Designing an antibody Fv against a DUF1330 protein

The target, a DUF1330 domain-containing protein from an Acetobacteraceae bacterium: MSPFLTPHQEKTLAEKRPAYVIAEVEITDPAAFQDYVAQAVPTLAPYGGRIIANNPPDPKEGARPAGNILIAMFDSLEDAQKWYHSAAYTPTIKMRQRAANTRLFIVEGVP

The starting Fv: VH: EVKLQESGPSLVKPSQTLSLTCSVTGDSIEFSRWSWIRQFPGNRLEYMGFVQLFGIINYNPSLKSRISITRDTSKNQYYLDLNSVTTEDTAVYYCANLSMGYWGQGTTVTVSS VL: DIELTQSPATLSVTPGNSVSISCRASQSLNSPKNPPRLFWYQQKSHESPRLLIKYATTLLSGIPSRFSGSGSGTDFTLSINSVETEDLAVYFCQQAKGWSVTFGGGTKLEIK

The predicted pose of the binder on its target:
């Protein structure tokens, strides 16, 4: 008799991949952007999200980024997706768009 | 509950640097806008500057040559340095988050020989 | 920078009467996407300023409904209907258009 993991358990153990929400933020209304931050940042923690980069970029090559860079890390792509579509975060998207020109995308990381 | 508390000297000599600390409890200073405001004798309020997310700093143009605002997020503190003070810098100094309506109690600084 | 001129500098009022305080900006505070970033503060003696109204018209939670704000462009008004003795204070307007932050000179409300 040999104990085996189920196919699902084997896949879960083999795939511990973080996910990154990456945003380029060109602030157009600084006061409105502050309002967005106050409501949006607290929505990260319930999904295990944490901001890991939010300082000015140091351009080395090519065209400089359009605005500031924010990177948030999640334990999984599923958690990042749940956060982005959450009832708590979703209403803040229009606040952000009124206050800044943004490009926001989610990238699955390596283990 | 968010609380802001100013600290620093109450008396500074002309030509010296005024240095103040704002200690914040109940919220992280990493993300929103944290300001310094001063109030002169006769009640006039003057915005001095702020620091916010991305390390963005903004200064009142009238103070730009003399002011520095910095922060230490590990201590949850932000700082004001005002160089080359004169008696006209005598005021009550406040730290504040203006959009949330959070203000410290204020600290009176007198510039006198 | 955007100057804010408050008038009058001083008001004297009997409790129960209503008052209005004017704040005029040296340039328009209108924005295509956002409400005017015009704020009203109350400051009682020996206290820090207290935020009453944000975005010209929005009353903060916990502020009595006798306070209201109106206006757009360059002209804004704080109104106090049926003034109470506890309203003895200096009132300030403040704007935050773009990267500019300035305060009005203040209006002292005295109670007769």
């Amino acid at each position: 008799m040999s104990p085996f993991l189920t196919p699902h358990q084997e896949k879960t153990l083999a795939e511990k991949r973080p996910a990154y929400v990456i945003a380029e933020v060109e602030i157009t209304d600084p006061a409105a952007f502050q309002d967005y931050v106050a409501q949006a940042v607290p929505t990260l923690a319930p999904y295990g999200g944490r901001i890991i980069a939010n300082n000015p970029p140091d351009p080395k090559e090519g065209a400089r980024p359009a605005g500031n860079i924010l990177i948030a890390m999640f334990d999984s792509l599923e958690d990042a997706q749940k956060w982005y579509h959450s009832a708590a975060y979703t209403p803040t998207i229009k606040m952000r768009q009124r206050a800044a020109n943004t490009r926001l995308f989610i990238v699955e990381g390596v283990p | 509950e968010v609380k802001l508390q100013e600290s620093g000297p109450s008396l500074v000599k002309p030509s010296q640097t005024l240095s103040l600390t704002c200690s914040v409890t109940g919220d992280s200073i990493e993300f929103s806008r944290w300001s310094w405001i001063r109030q002169f004798p006769g009640n006039r309020l003057e915005y001095m500057g702020f620091v916010q997310l991305f390390g963005i700093i903004n200064y009142n143009p009238s103070l730009k040559s003399r002011i520095s605002i910095t922060r230490d997020t590990s201590k949850n503190q932000y700082y004001l340095d005002l160089n080359s003070v004169t008696t006209e810098d005598t005021a009550v100094y406040y730290c504040a988050n203006l959009s949330m309506g959070y203000w410290g109690q204020g600290t009176t600084v007198t510039v006198s020989s | 920078d955007i100057e804010l001129t408050q008038s009058p500098a001083t008001l004297s009022v009997t409790p129960g009467n209503s008052v209005s305080i004017s704040c005029r900006a040296s340039q328009s505070l209108n924005s295509p996407k956002n409400p005017p970033r015009l704020f009203w503060y109350q400051q009682k003696s020996h206290e820090s300023p207290r935020l009453l109204i944000k975005y010209a018209t929005t009353l903060l939670s916990g502020i009595p409904s006798r306070f209201s704000g109106s206006g757009s462009g360059t002209d804004f008004t704080l109104s106090i209907n049926s003034v109470e003795t506890e309203d003895l204070a200096v009132y300030f307007c403040q704007q935050a258009k773009g990267w500019s932050v300035t305060f009005g000179g203040g209006t002292k409300l005295e109670i007769k």

The site has a helical side, where Pro30 and Ala31 lie near the polar Gln34 and Asp35, and a largely hydrophobic patch that includes Val25, Ile27, Phe33 and Leu70, bordered by the loop residue Asn54. Val41 and Ile51 offer further nonpolar surface. Antibody residues always carry VH or VL and are numbered sequentially along each chain; all other residues are the target's.

All structures and effects here come from computer predictions assessed at the interface, and none is measured. Each step is compared with the reference, the best design so far.

1. What happens with VL Asn34 to Gln and VL Arg37 to Trp? Predicted binding is much weaker. In the reference, these CDR-L1 residues meet acidic groups: VL Asn34 hydrogen-bonds to Asp29, and VL Arg37 forms a salt bridge with Asp35 while resting on Ala31. A longer amide and a bulky, uncharged ring may fit poorly here, but the variant cannot be placed reliably on the target, and neither swap can be singled out.

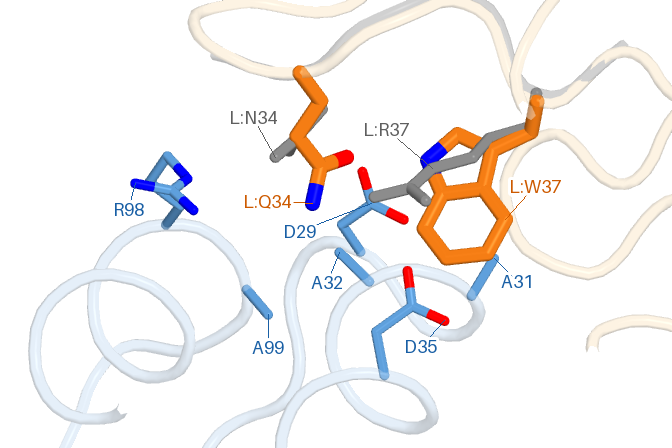
VL Asn34 to Gln and VL Arg37 to Trp are laid onto the earlier pose near Asp29, Ala31 and Asp35, with old side chains gray, new ones orange and target residues blue. These views use one predicted model apiece and draw its polar contacts as dashes; the description keeps to bonds found in a majority of the models.

2. How does the design respond to VH Ser99 to Lys, VL Tyr55 to Phe and VL Gly98 to Ser? The predicted effect is strongly negative. VH Ser99 in CDR-H3 and VL Tyr55 in CDR-L2 hydrogen-bond to Gln34 and Asp35 respectively, while VL Gly98 in CDR-L3 only grazes Pro30. Removing both hydroxyls or crowding the helix could be responsible, though no dependable pose emerges to show which.

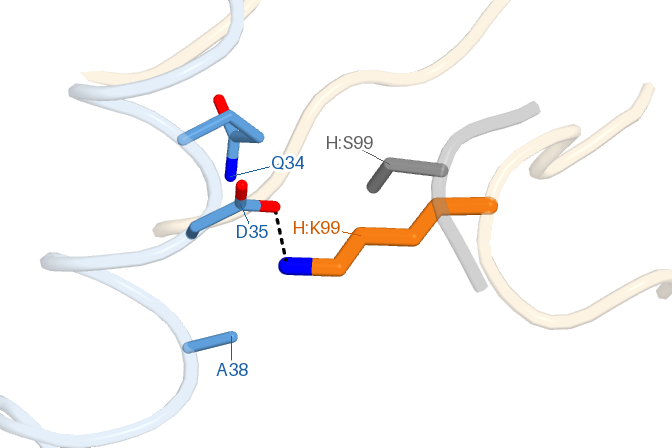
VH Ser99 to Lys is shown with Gln34, Asp35 and Ala38.

3. What does VH Leu53 to Val do in CDR-H2? Predicted binding is about the same. The leucine lies against Phe33 and Asn54; the shorter valine meets Phe33, Gln34 and Val37 and adds a backbone hydrogen bond with Gln34. Other residues gain contacts with Gln34, but VH Arg33 loses its hydrogen bond there. The exchanges seem to cancel, and the starting design remains the reference.

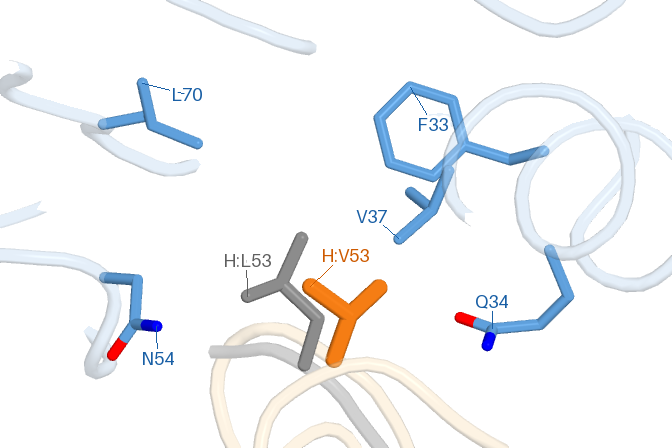
VH Leu53 to Val is shown with Phe33, Gln34, Val37 and Asn54.

4. What about VH Phe31 to Lys in CDR-H1? This swap is expected to reduce affinity sharply. The phenylalanine covers Val41 and Ile51, and with lysine the model finds no convincing binding position. A flexible, charged side chain is probably a poor substitute for a ring on this hydrophobic surface.

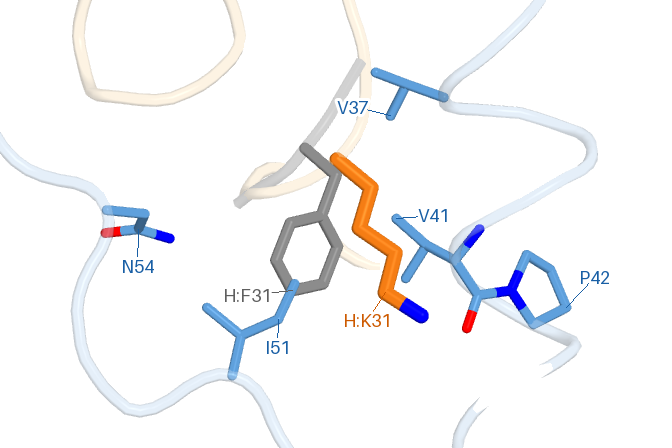
VH Phe31 to Lys is laid onto the earlier pose near Val37, Val41 and Ile51.

5. How does VH Gln52 to Phe fare in CDR-H2? Predicted binding is stronger. The glutamine hardly reaches Ile27, whereas the ring sits against Ile27, Pro30, Phe33 and Gln34, apparently filling an underused, mostly nonpolar space. CDR-H1 also gains packing along the helix, although VH Phe54 loses its backbone hydrogen bond with Asn54. This design becomes the reference.

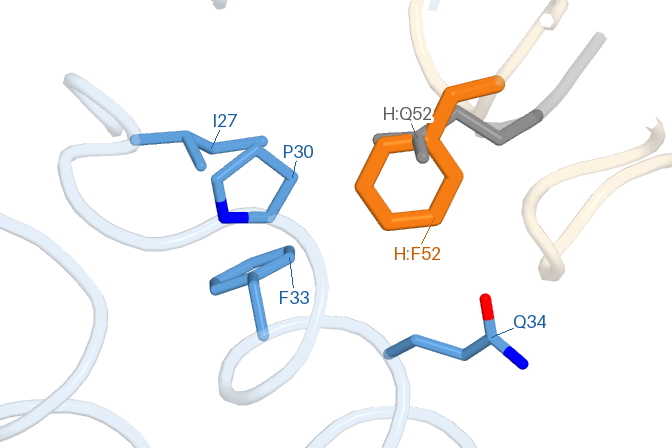
VH Gln52 to Phe is shown with Ile27, Pro30, Phe33 and Gln34.

6. What follows from VH Phe31 to Ile, VH Ser32 to Asn and VH Phe54 to Val? The predicted effect is negative, and large. In the reference, VH Phe31 covers Val37, Val41 and Ile51, VH Ser32 touches Gln34, and VH Phe54 in CDR-H2 spans the patch from Val25 to Leu70. Shrinking both rings together may remove too much packing, but the variant's pose is too uncertain to tell.

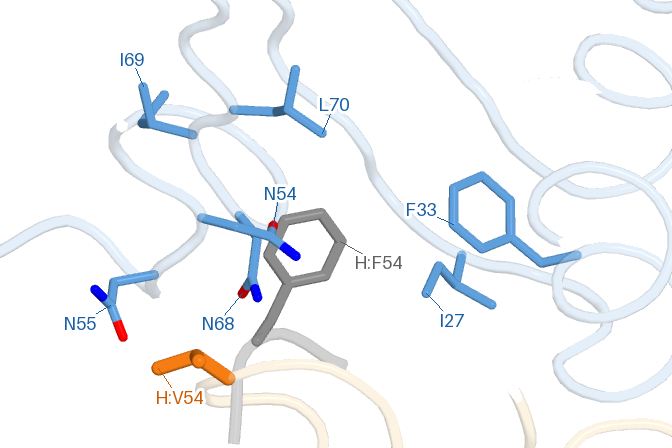
VH Phe54 to Val is shown with Ile27, Phe33, Asn54, Asn68 and Leu70.

7. What is the effect of VH Leu53 to Asp, VH Ile56 to Pro and VL Tyr55 to Asn? Together they are expected to reduce affinity. VH Asp53 trades packing on Asn54 for a backbone hydrogen bond, VH Pro56 gives up faint contacts with Ile27 and Asn68, and VL Asn55 no longer reaches Asp35. VH Phe52 also slips off Ile27 and Pro30. These losses seem to outweigh a new salt bridge between VL Arg37 and Asp29.

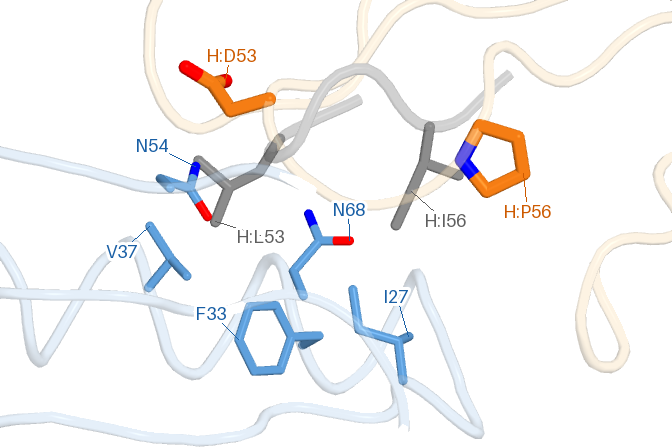
VH Leu53 to Asp and VH Ile56 to Pro are shown with Ile27, Phe33, Asn54 and Asn68.

8. Where do VH Arg33 to Leu, VH Met100 to Lys and VL Arg37 to Ser lead? The predicted effect is positive. In CDR-H1, VH Leu33 keeps the arginine's packing on Pro30, Ala31 and Gln34 and its backbone hydrogen bond, losing only the other hydrogen bond to Gln34. In CDR-H3, VH Lys100 packs against Gln34, which the methionine scarcely met, and takes over the salt bridge to Asp35 as VL Ser37 withdraws from the helix. Asp35 can evidently be served from either chain. The credit cannot be divided, and all three swaps enter the reference.

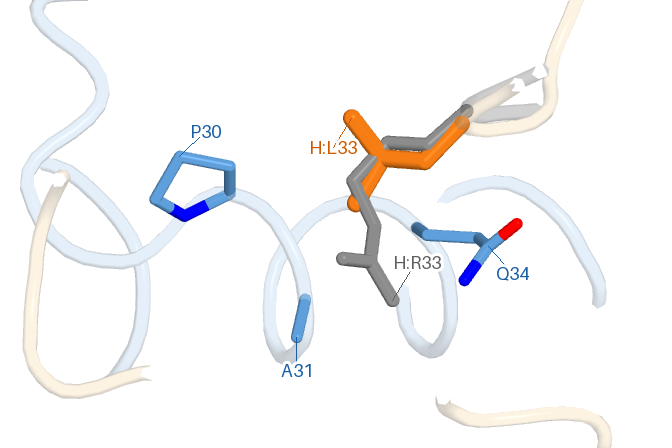
VH Arg33 to Leu is shown with Pro30, Ala31 and Gln34.

9. How do VH Leu53 to Thr and VH Phe54 to Leu compare with the reference? Predicted binding is weaker. VH Thr53 loses light contacts with Phe33 and Val37. VH Leu54 keeps most of the ring's partners and adds backbone hydrogen bonds with Asn54 and Asn68, but misses Ile27, while VH Phe52 leaves Pro30. Thinner hydrophobic packing across the loop may explain the decline.

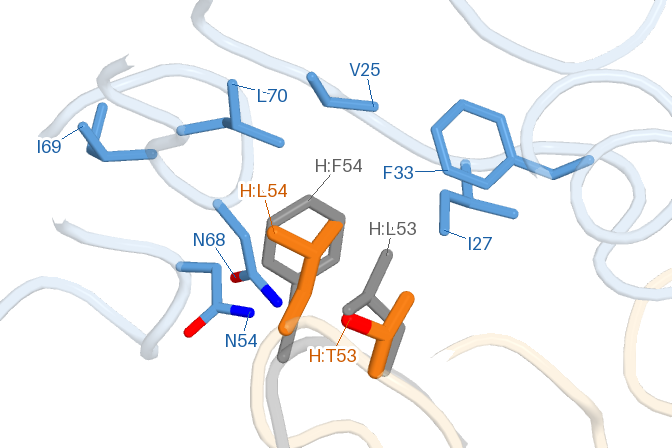
VH Leu53 to Thr and VH Phe54 to Leu are shown with Val25, Ile27, Phe33, Asn54 and Asn68.

10. What comes of VH Phe54 to Tyr, VH Lys100 to Arg and VL Ala96 to Leu? The predicted effect is negative. VH Tyr54 exchanges Phe33 for Ile69 and gains a backbone hydrogen bond with Asn54. VH Arg100 keeps the salt bridge and adds a hydrogen bond to the Gln34 backbone, and VL Leu96 in CDR-L3 newly reaches Ala31. However, VH Leu33 loses Ala31 and VH Phe50 loses Pro30. With so many gains, the contacts offer no clear explanation.

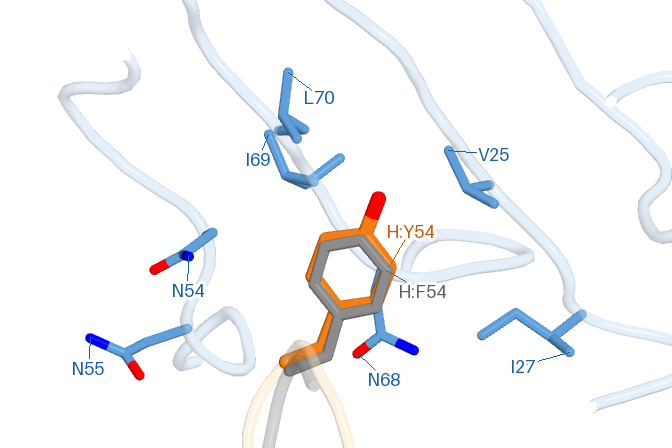
VH Phe54 to Tyr is shown with Val25, Ile27, Asn54, Asn68, Ile69 and Leu70.

11. Does VH Glu30 to Thr in CDR-H1 make a difference? Predicted binding is essentially unchanged. The glutamate hydrogen-bonds to Asn54, which the shorter threonine only brushes. That bond appears dispensable, perhaps because water can satisfy the same polar groups. The reference keeps its glutamate.

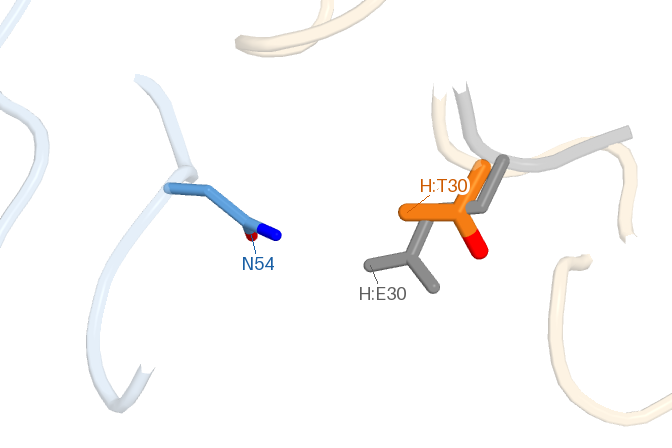
VH Glu30 to Thr is shown with Asn54.

12. And VH Phe54 to Pro? The predicted effect is roughly neutral, so the reference stands. The ring's broad packing on Val25, Ile27, Phe33, Asn54, Asn68 and Leu70 gives way to a backbone hydrogen bond with Asn68. VH Leu53 settles against Phe33, but other neighbors lose contacts. Proline might compensate by stiffening the loop, though the contacts do not account for this tolerance. The result cautions against blaming VH position 54 alone for steps 6, 9 and 10.

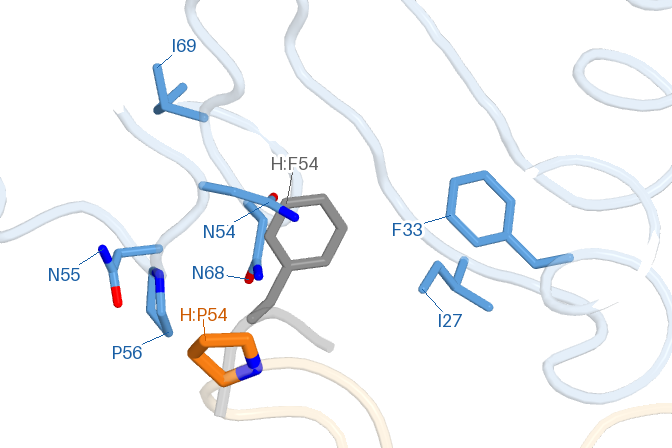
VH Phe54 to Pro is shown with Ile27, Phe33, Asn54 and Asn68.

13. What do VH Leu53 to Trp and VL Ser37 to Tyr bring? The pair is expected to reduce affinity. Both rings add contact where there was little: VH Trp53 with Phe33, Val37, Val41, Ile51 and Leu70, and VL Tyr37 with Ala31 and Ala32. Yet VH Phe31 loses Ile51, VH Phe52 loses Pro30, and VH Glu30 loses its bond to Asn54. The added bulk may displace neighbors that already fit well.

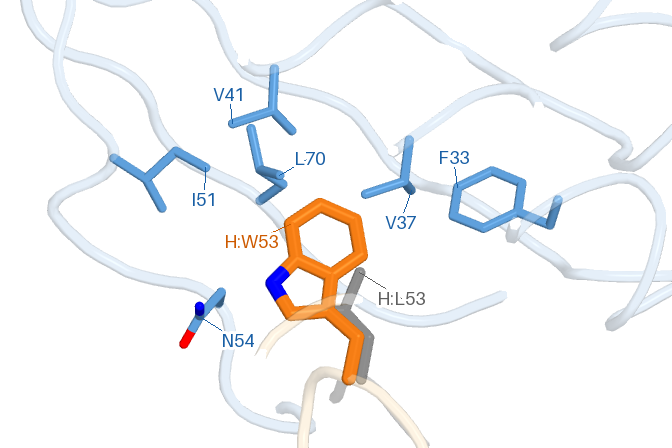
VH Leu53 to Trp is shown with Phe33, Val37, Val41, Ile51 and Leu70.

14. How does VH Ser32 to Phe play out in CDR-H1? Predicted binding stays about level. A hydrogen bond to Gln34 is replaced by packing on Gln34 and Ala38; elsewhere, VL Tyr55 gains packing on Asp35 and VH Phe54 leaves Phe33. The position seems to accept either kind of contact, and the serine stays.

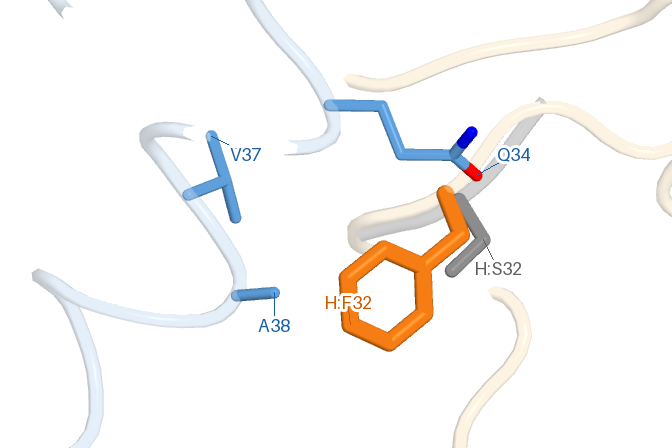
VH Ser32 to Phe is shown with Gln34, Val37 and Ala38.

15. What results from VH Phe52 to Leu and VL Asn34 to Gly? Predicted binding weakens. Of the ring's partners, Ile27, Pro30, Phe33 and Gln34, the leucine keeps only Pro30. The glycine gives up hydrogen bonds to Asp29 and the Arg98 backbone, although VL Pro35 picks up contacts with Arg98. Either swap could be responsible, but the lost packing agrees with the ring's benefit in step 5.

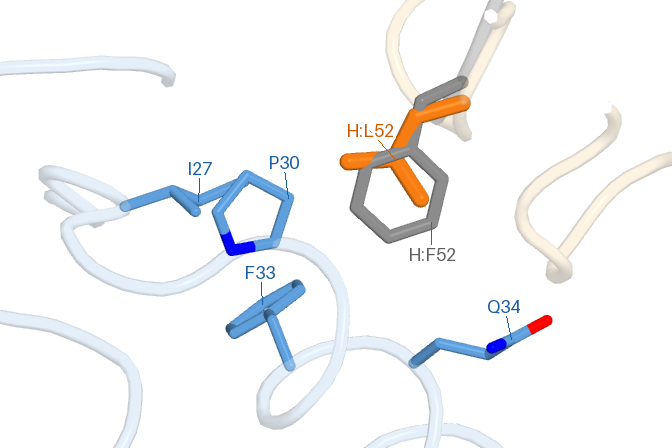
VH Phe52 to Leu is shown with Ile27, Pro30, Phe33 and Gln34.

16. What happens with VH Leu53 to Ile and VH Lys100 to Leu? These swaps are expected to enhance affinity. VH Ile53 packs against Phe33, which the leucine only skimmed. VH Leu100 gives up the salt bridge but lies against Gln34 and Ala38, while the framework residue VL Lys54 pairs with Asp35 instead. Some packing is lost elsewhere, including that of VH Phe31 on Val37. Adding nonpolar contact while keeping Asp35 paired may explain the gain, and both swaps are kept.

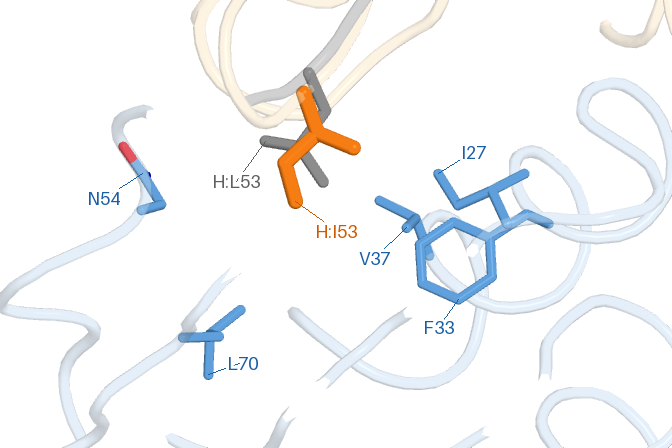
VH Leu53 to Ile is shown with Ile27, Phe33, Val37 and Leu70.

The design from step 16 is the best overall, with a confidently modelled interface and much stronger predicted binding than the start. It carries VH Arg33 to Leu, VH Gln52 to Phe, VH Leu53 to Ile, VH Met100 to Leu (by way of Lys) and VL Arg37 to Ser.

Its sequence: VH: EVKLQESGPSLVKPSQTLSLTCSVTGDSIEFSLWSWIRQFPGNRLEYMGFVFIFGIINYNPSLKSRISITRDTSKNQYYLDLNSVTTEDTAVYYCANLSLGYWGQGTTVTVSS VL: DIELTQSPATLSVTPGNSVSISCRASQSLNSPKNPPSLFWYQQKSHESPRLLIKYATTLLSGIPSRFSGSGSGTDFTLSINSVETEDLAVYFCQQAKGWSVTFGGGTKLEIK

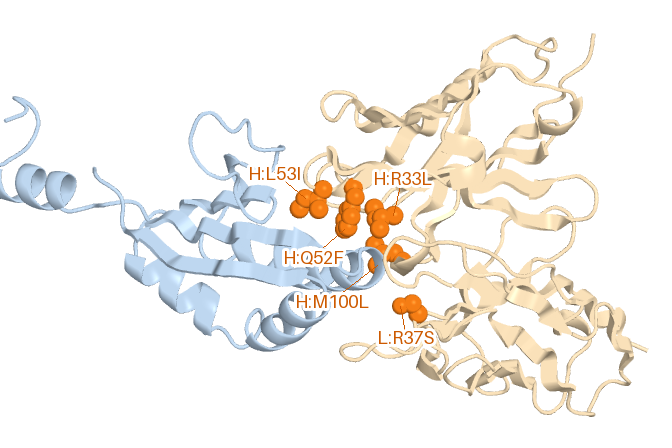
The whole final complex is shown with the target pale blue, the binder pale orange and side chains that differ from the start as orange spheres.

What does this target want from a binder? Most clearly, the predictions favor an aromatic ring at VH 52, against Ile27, Pro30, Phe33 and Gln34, and keeping phenylalanine at VH 31 over Val41 and Ile51. The best design also has medium-sized hydrophobic side chains at VH 33, 53 and 100 along the helix, though these arrive in combinations. VH Phe54 covers the patch around Val25 and Leu70, but proline does about as well there. VH 30 and 32 also tolerate change.

At the polar rim, the predictions favor a positive partner for Asp35, whose position can vary, and retaining VL Tyr55 and VL Asn34 as hydrogen-bonding partners for Asp35 and Asp29. They disfavor lysine at VH 31, combinations that strip away these polar partners, and added bulk that costs neighboring residues their packing.